# Editing a minibinder against an ArsR family regulator

The target is a DNA-binding transcriptional regulator of the ArsR family, from Pseudomonadota.

Target sequence: MDTKQTLAALAALAQESRLAVFRLLVQAGPTGLAASKIGEQLAIAPSSLSFHLKELSHAGLIVSRQEGRFVIYSADTGTMHGLIGFLTENCCGGGTC

Starting binder sequence: QPPFELTDETKAILEKYKDKSPMGRRLYDIFDAVGKAGEAQEVLLLKALIREAAKNPKPAQYLLAKFVALLMGDKEAEEAFTKALEAAAKN

Computed backbone of the complex, before any changes:
């Protein structure tokens, strides 16, 4: 993960609703949540939530899958490890901690 | 929604070293400032950490790394960054 990708991901998280959505999806784990459940738990209107989910997906922070009639969202593990790896290199003198 | 605080462990480490080394003082001052900024909202905490990292990357990067590890639920990374933070605070 390069500096540009890292800054884009952090910028996507630096918004109240998007940070709350992302945290909820991290807490839900690989199972994820349907958009309706996300909106219910965070009290976000469907149109606003749809916009936030698009922004998070574009930043590579979340992914979706079809389960029956529902679209299920979950946090992208690969992007999460990429962010940690970038910060480890910059925090620990270019080595591993 | 629980307010994001860097763990009570982090606070204890930085308070222990704040008067014992120049890096310990710098880390404590950053921790205190970003905690106050983020008291009401985690977004303000994240923005404050990014702003501090732009000013003086090394001290603030330890705290930013812990924040990101906590946000992502990566306990191994969070523990590793806590150890790095404590080692830095001793200098």
């Amino acid at each position: 993960m390069d500096t540009k990708q890292t800054l884009a991901a952090l910028a996507a998280l630096a918004q109240e609703s998007r940070l709350a959505v992302f945290r909820l999806l991290v807490q839900a784990g690989p199972t994820g949540l349907a958009a309706s459940k996300i909106g219910e738990q965070l009290a976000i209107a469907p149109s606003s939530l749809s916009f936030h989910l698009k922004e998070l997906s574009h930043a590579g922070l979340i992914v979706s899958r079809q389960e029956g009639r529902f679209v299920i969202y979950s946090a992208d593990t690969g992007t999460m490890h990429g962010l940690i790896g970038f910060l480890t290199e910059n925090c620990c003198g270019g080595g591993t901690c | 929604q629980p307010p994001f605080e860097l763990t009570d462990e982090t606070k204890a480490i930085l308070e222990k070293y704040k008067d014992k080394s120049p890096m310990g003082r710098r880390l404590y001052d950053i921790f205190d400032a970003v905690g106050k900024a983020g008291e009401a909202q985690e977004v303000l905490l994240l923005k404050a950490l990014i702003r501090e990292a732009a000013k003086n990357p090394k001290p603030a990067q330890y705290l930013l790394a812990k924040f990101v590890a906590l946000l992502m639920g990566d306990k191994e990374a969070e523990e590793a960054f806590t150890k790095a933070l404590e080692a830095a605070a001793k200098n």

All structures here are computed, so every effect on binding is a prediction rather than a measurement.

## Round 1: V43K

True or false: V43K weakens binding to the target? True, predicted binding falls sharply. Binder Val43, in helix 3, rests against the target's Ala14, Gln15 and Glu16, while the lysine variant has no reliable placement. A long, charged side chain probably fits this spot poorly. The starting design remains the current lead.

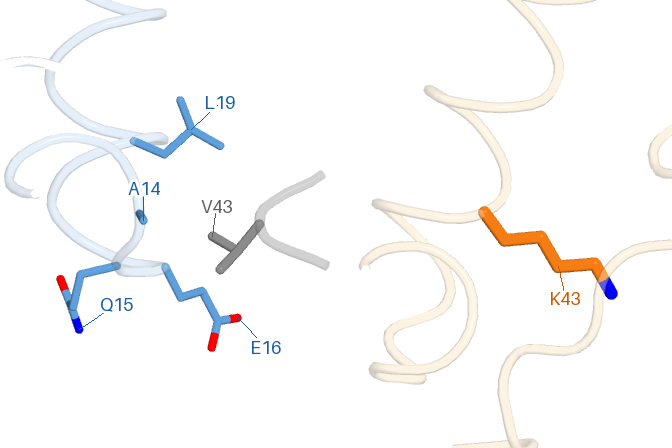
V43K overlaid on the earlier pose near target Ala14, Gln15, Glu16 and Leu19, with the old side chain gray, the new one orange and target residues blue. The close-ups each come from a single predicted structure, whose polar contacts are dashed; the text follows the consensus of the predictions, so the two can differ.

## Round 2: L64F and M72G

Is the variant with L64F and M72G a weaker or stronger partner? Much weaker, by prediction, so both edits are dropped. In binder helix 4, Leu64 meets target Leu87, and Met72 meets target Met80 and Ile84. Afterward, the binding geometry is uncertain. Phenylalanine may crowd the interface and glycine removes a nonpolar side chain, but this round cannot separate their effects.

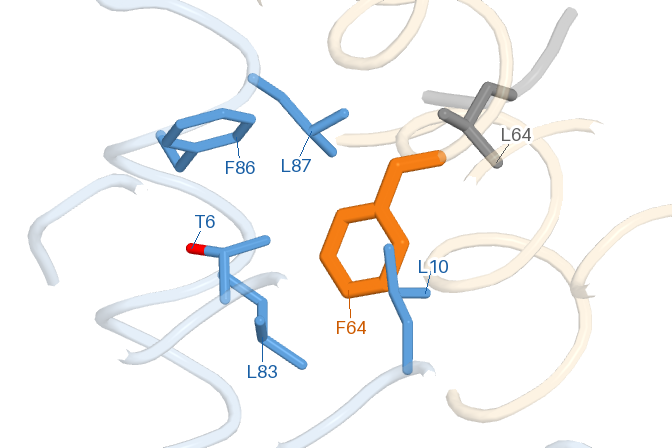
L64F beside target Thr6, Leu10, Leu83, Phe86 and Leu87.

## Round 3: K47Y and A77V

Which way do K47Y and A77V shift affinity? Predicted affinity drops steeply, and neither is kept. Binder Lys47, in helix 3, lies against target Ala14, while binder Ala77, in helix 5, grazes target Ile84. The variant yields no dependable complex, and either bulkier side chain could be responsible.

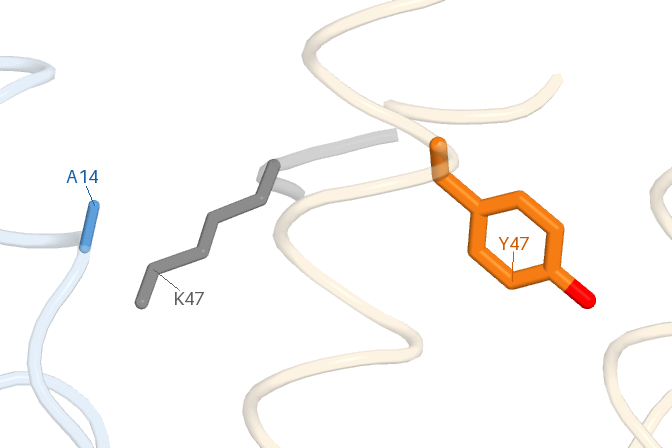
K47Y overlaid on the earlier pose beside target Ala14.

## Round 4: K47L

What does K47L do to binding? It greatly weakens modeled binding and is discarded. Leucine might seem a natural neighbor for target Ala14, yet the binder no longer docks convincingly. Lysine's charge or its slender, flexible chain may matter here.

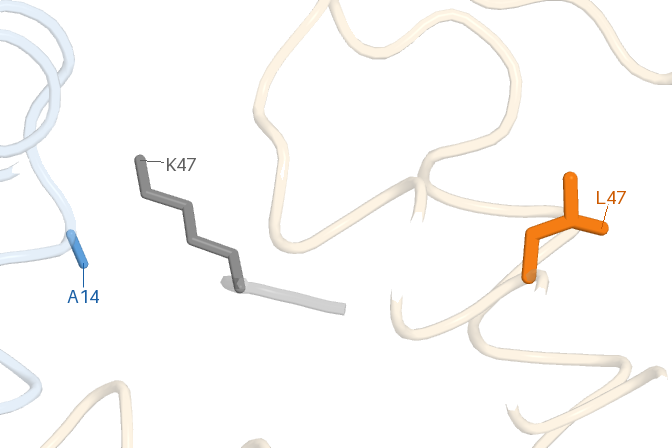
K47L overlaid on the earlier pose beside target Ala14.

## Round 5: K47F

True or false: K47F makes a weaker binder? True, it is predicted to be far weaker, so binder Lys47 stays against target Ala14. The phenylalanine variant cannot be placed with confidence. All three replacements remove a positive charge and widen the side chain, and either change could explain the losses.

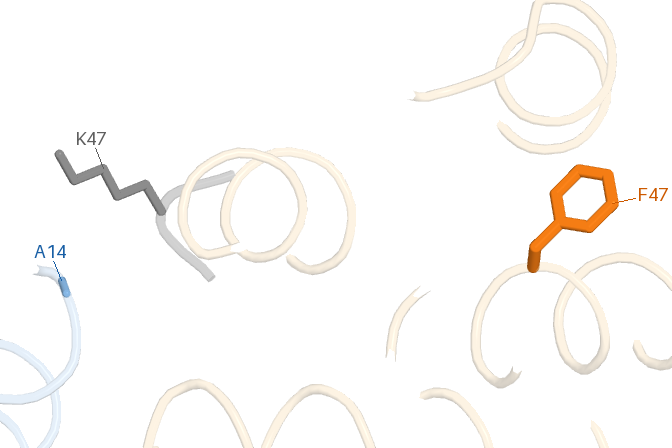
K47F overlaid on the earlier pose beside target Ala14.

## Round 6: A40N

Is the A40N variant a weaker or stronger partner? Stronger, the prediction suggests. Ala40, in a binder loop, has no lasting contact with the target, whereas Asn40 brushes target Glu16. Binder Glu42 also gains contact with target Leu19. An amide can donate hydrogen bonds, which plausibly suits an acidic neighbor. This variant becomes the current lead.

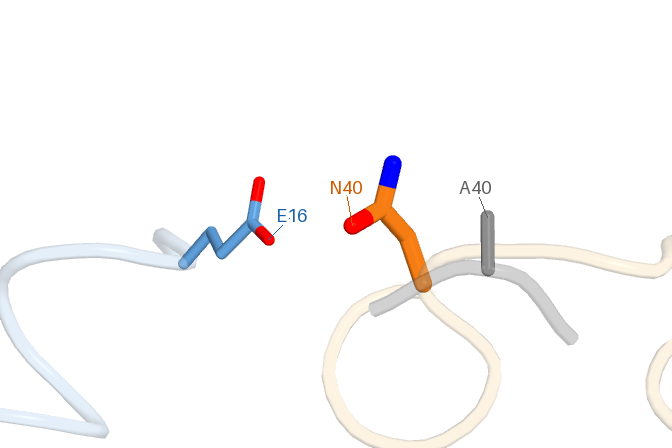
A40N near target Glu16, with the old binder overlaid on the new pose.

## Round 7: F67Y

In which direction does F67Y move affinity? Downward, by prediction, so the edit is dropped. Binder Phe67, in helix 4, makes no consistent target contact, while tyrosine just reaches target Leu19 and Arg23. Its hydroxyl may lack a good partner, though these faint contacts do not explain the loss.

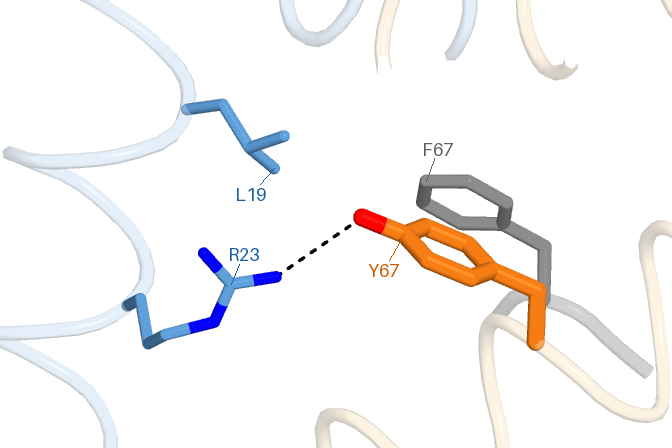
F67Y beside target Leu19 and Arg23.

## Round 8: M72G

What does M72G alone do to binding? It severely weakens predicted binding and is not kept. In the current lead, binder Met72 presses against target Met80; with glycine, no trustworthy arrangement emerges. Glycine offers nothing to pack and may loosen helix 4. This edit could account for round 2, leaving the effect of L64F unknown.

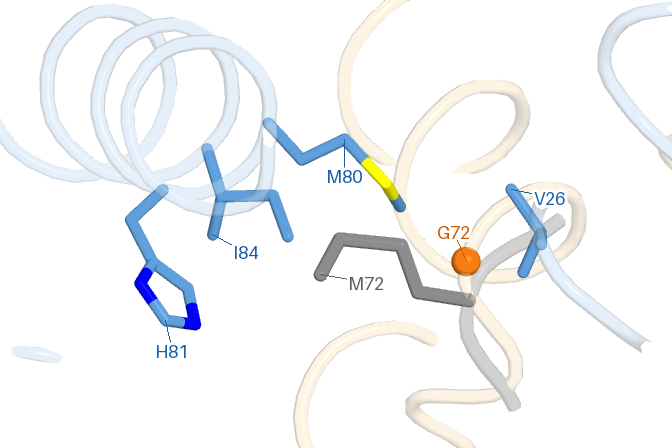
M72G beside target Val26, Met80, His81 and Ile84.

## Round 9: A33E and N40D

True or false: A33E with N40D weakens binding? True, computed binding declines, and the current lead stands. Binder position 33, in helix 2, has no stable target contact before or after. At binder position 40, aspartate replaces a neutral amide with a negative charge near target Glu16. Repulsion is a plausible cause, although neither edit is tested alone.

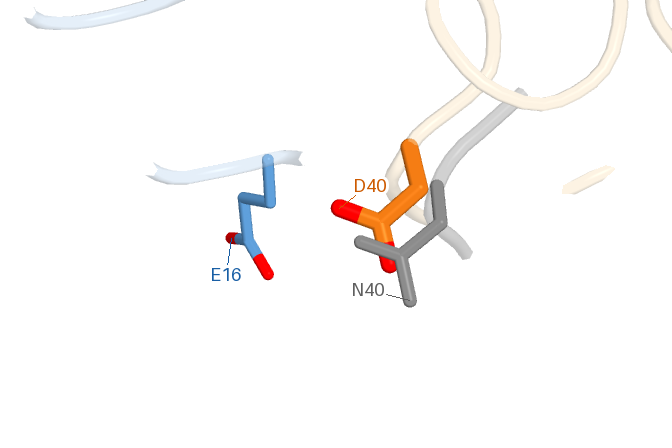
N40D beside target Glu16.

## Round 10: D74E

Does D74E make a weaker or stronger partner? A stronger one, as modeled. Asp74, in a binder loop, has no regular target partner, but Glu74 forms a hydrogen bond with target His81. The extra methylene probably supplies the reach.

Other contacts shift too. Binder Asn40, Tyr62 and Leu64 settle against target Glu16, Thr88 and Leu87, respectively. Binder Glu42 and Leu71 lose their packing with target Leu19, as does binder Phe81 with target Thr88. D74E joins A40N in the current lead.

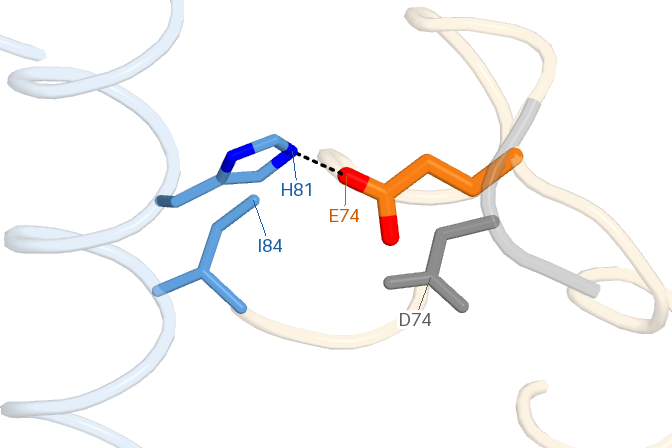
D74E beside target His81 and Ile84.

## Round 11: R51K and A69K

Which way do R51K and A69K shift affinity? Predicted affinity rises, and both enter the current lead. Binder position 51, in helix 3, makes no sustained target contact with either side chain. In helix 4, Ala69 only skims target Ile84, whereas Lys69 packs against it. Lysine's hydrocarbon stem may cover more nonpolar surface, but the gain belongs to the pair.

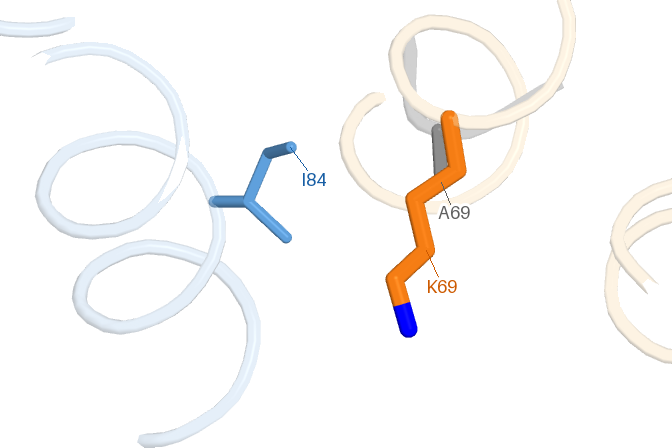
A69K beside target Ile84.

## Round 12: Q61I

What does Q61I do to binding? Expected binding weakens drastically, so the edit is set aside. Binder Gln61, in helix 4, lies against target Leu87, and the isoleucine variant has no well-defined fit. Branching close to the backbone may be awkward here, even beside a nonpolar partner.

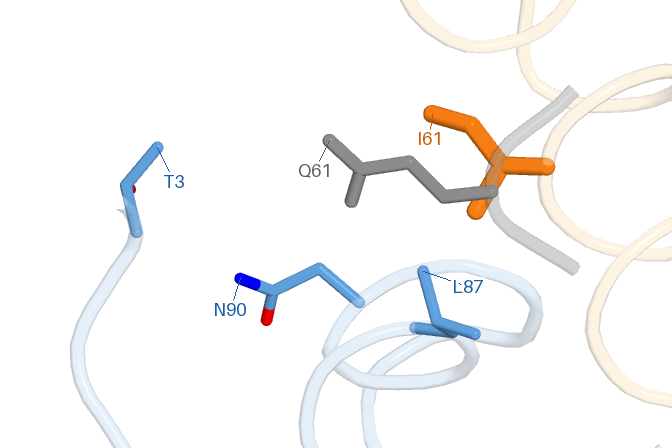
Q61I beside target Thr3, Leu87 and Asn90.

## Round 13: V43W

True or false: V43W weakens binding? True, predicted binding is far weaker, and valine stays. Binder Val43 now touches target Ala14, Gln15 and Leu19. Tryptophan keeps those neighbors and adds target Glu16, while binder Tyr62 loses target Cys97. The large ring may strain the fit despite reaching farther.

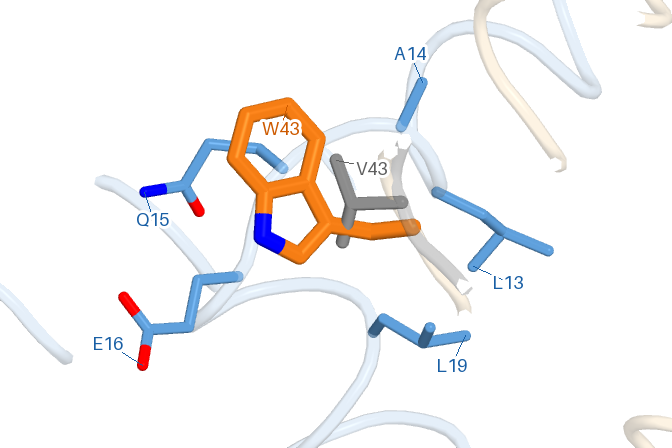
V43W beside target Leu13, Ala14, Gln15, Glu16 and Leu19.

## Round 14: K58I and A65V

Is the variant with K58I and A65V a weaker or stronger partner? Far weaker, as computed, so neither edit carries forward. Along binder helix 4, Lys58 meets target Cys91 and Ala65 meets target Leu87. The variant's placement is unreliable. Both new residues branch near the backbone and could disturb the helix or its packing; their separate effects are unknown.

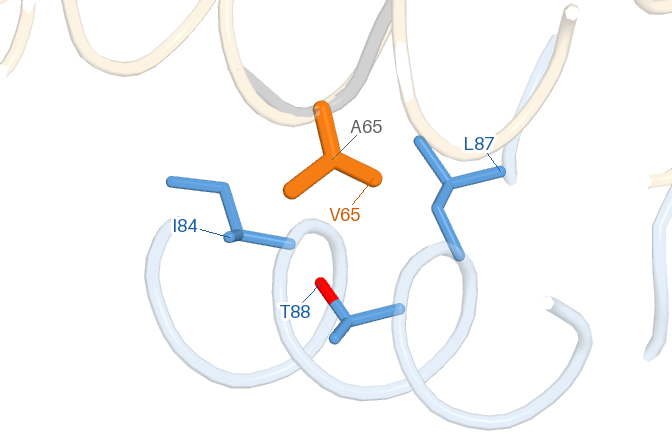
A65V overlaid on the earlier pose near target Ile84, Leu87 and Thr88.

## Round 15: V43A

In which direction does V43A move affinity? Modeled affinity falls, and the current lead is unchanged. Alanine retains target Gln15 but loses Ala14 and Leu19, while binder Met72 picks up target Thr77. Together with the larger losses for lysine and tryptophan, this suggests a site suited to a nonpolar side chain of valine's size.

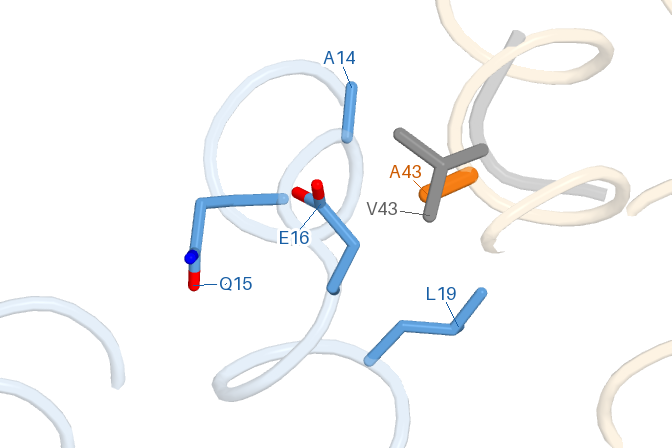
V43A beside target Ala14, Gln15, Glu16 and Leu19.

## Round 16: L64M

What does L64M do to binding? It sharply weakens predicted binding, so leucine stays. Both side chains touch target Leu10 and Leu87 from helix 4. Elsewhere, binder Met72 gains target Phe22, but binder Ala53 loses target Leu7, binder Val68 loses target Leu10, and binder Glu74 loses its hydrogen bond to target His81. Methionine's longer, unbranched shape may alter how the whole binder sits.

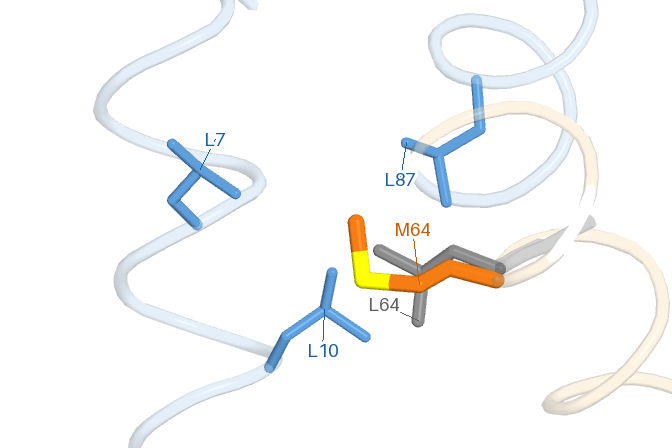
L64M beside target Leu7, Leu10 and Leu87.

## What this target wants from a binder

The best design is the round 11 variant, carrying A40N, R51K, A69K and D74E. It is predicted to bind far better than the start.

Final binder sequence: QPPFELTDETKAILEKYKDKSPMGRRLYDIFDAVGKAGENQEVLLLKALIKEAAKNPKPAQYLLAKFVKLLMGEKEAEEAFTKALEAAAKN

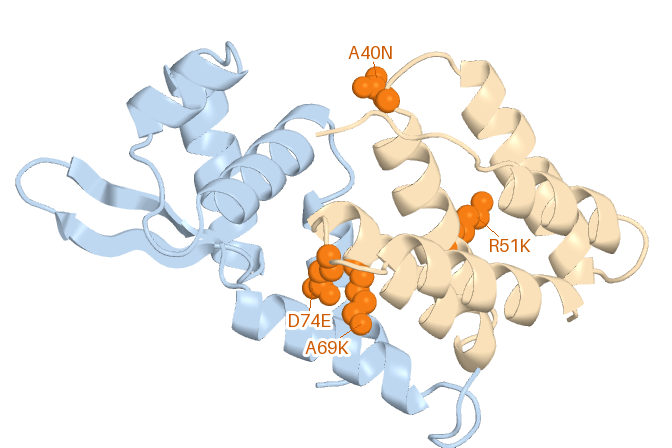
The final complex, with the target pale blue, the binder pale orange and side chains that differ from the start as orange spheres.

The predictions favor a closely fitted, largely nonpolar face on binder helices 3 and 4. Val43, Leu46, Ile50 and Ala53 cover target residues between Leu7 and Leu19. Tyr62, Leu64, Ala65, Val68 and Met72 mainly meet the target from Met80 onward. Among the side chains tried, valine is preferred at 43, leucine at 64 and methionine at 72. Flexible polar residues also pack, favoring Lys47 and Gln61 and, on evidence from paired edits only, Lys58 and Lys69.

Around that face, the predictions favor matched polar partners. Binder Asn40 and Glu74 form hydrogen bonds with target Glu16 and His81, respectively. Target Arg23 makes a salt bridge with binder Glu42 and a hydrogen bond with the backbone of binder Leu71.

In the binder, they argue against lysine, tryptophan or alanine at 43, hydrophobic replacements at 47, isoleucine at 61, methionine at 64, tyrosine at 67 and glycine at 72. Less certainly, they also disfavor negative charge at 40 and branching near the backbone at 58 or 65.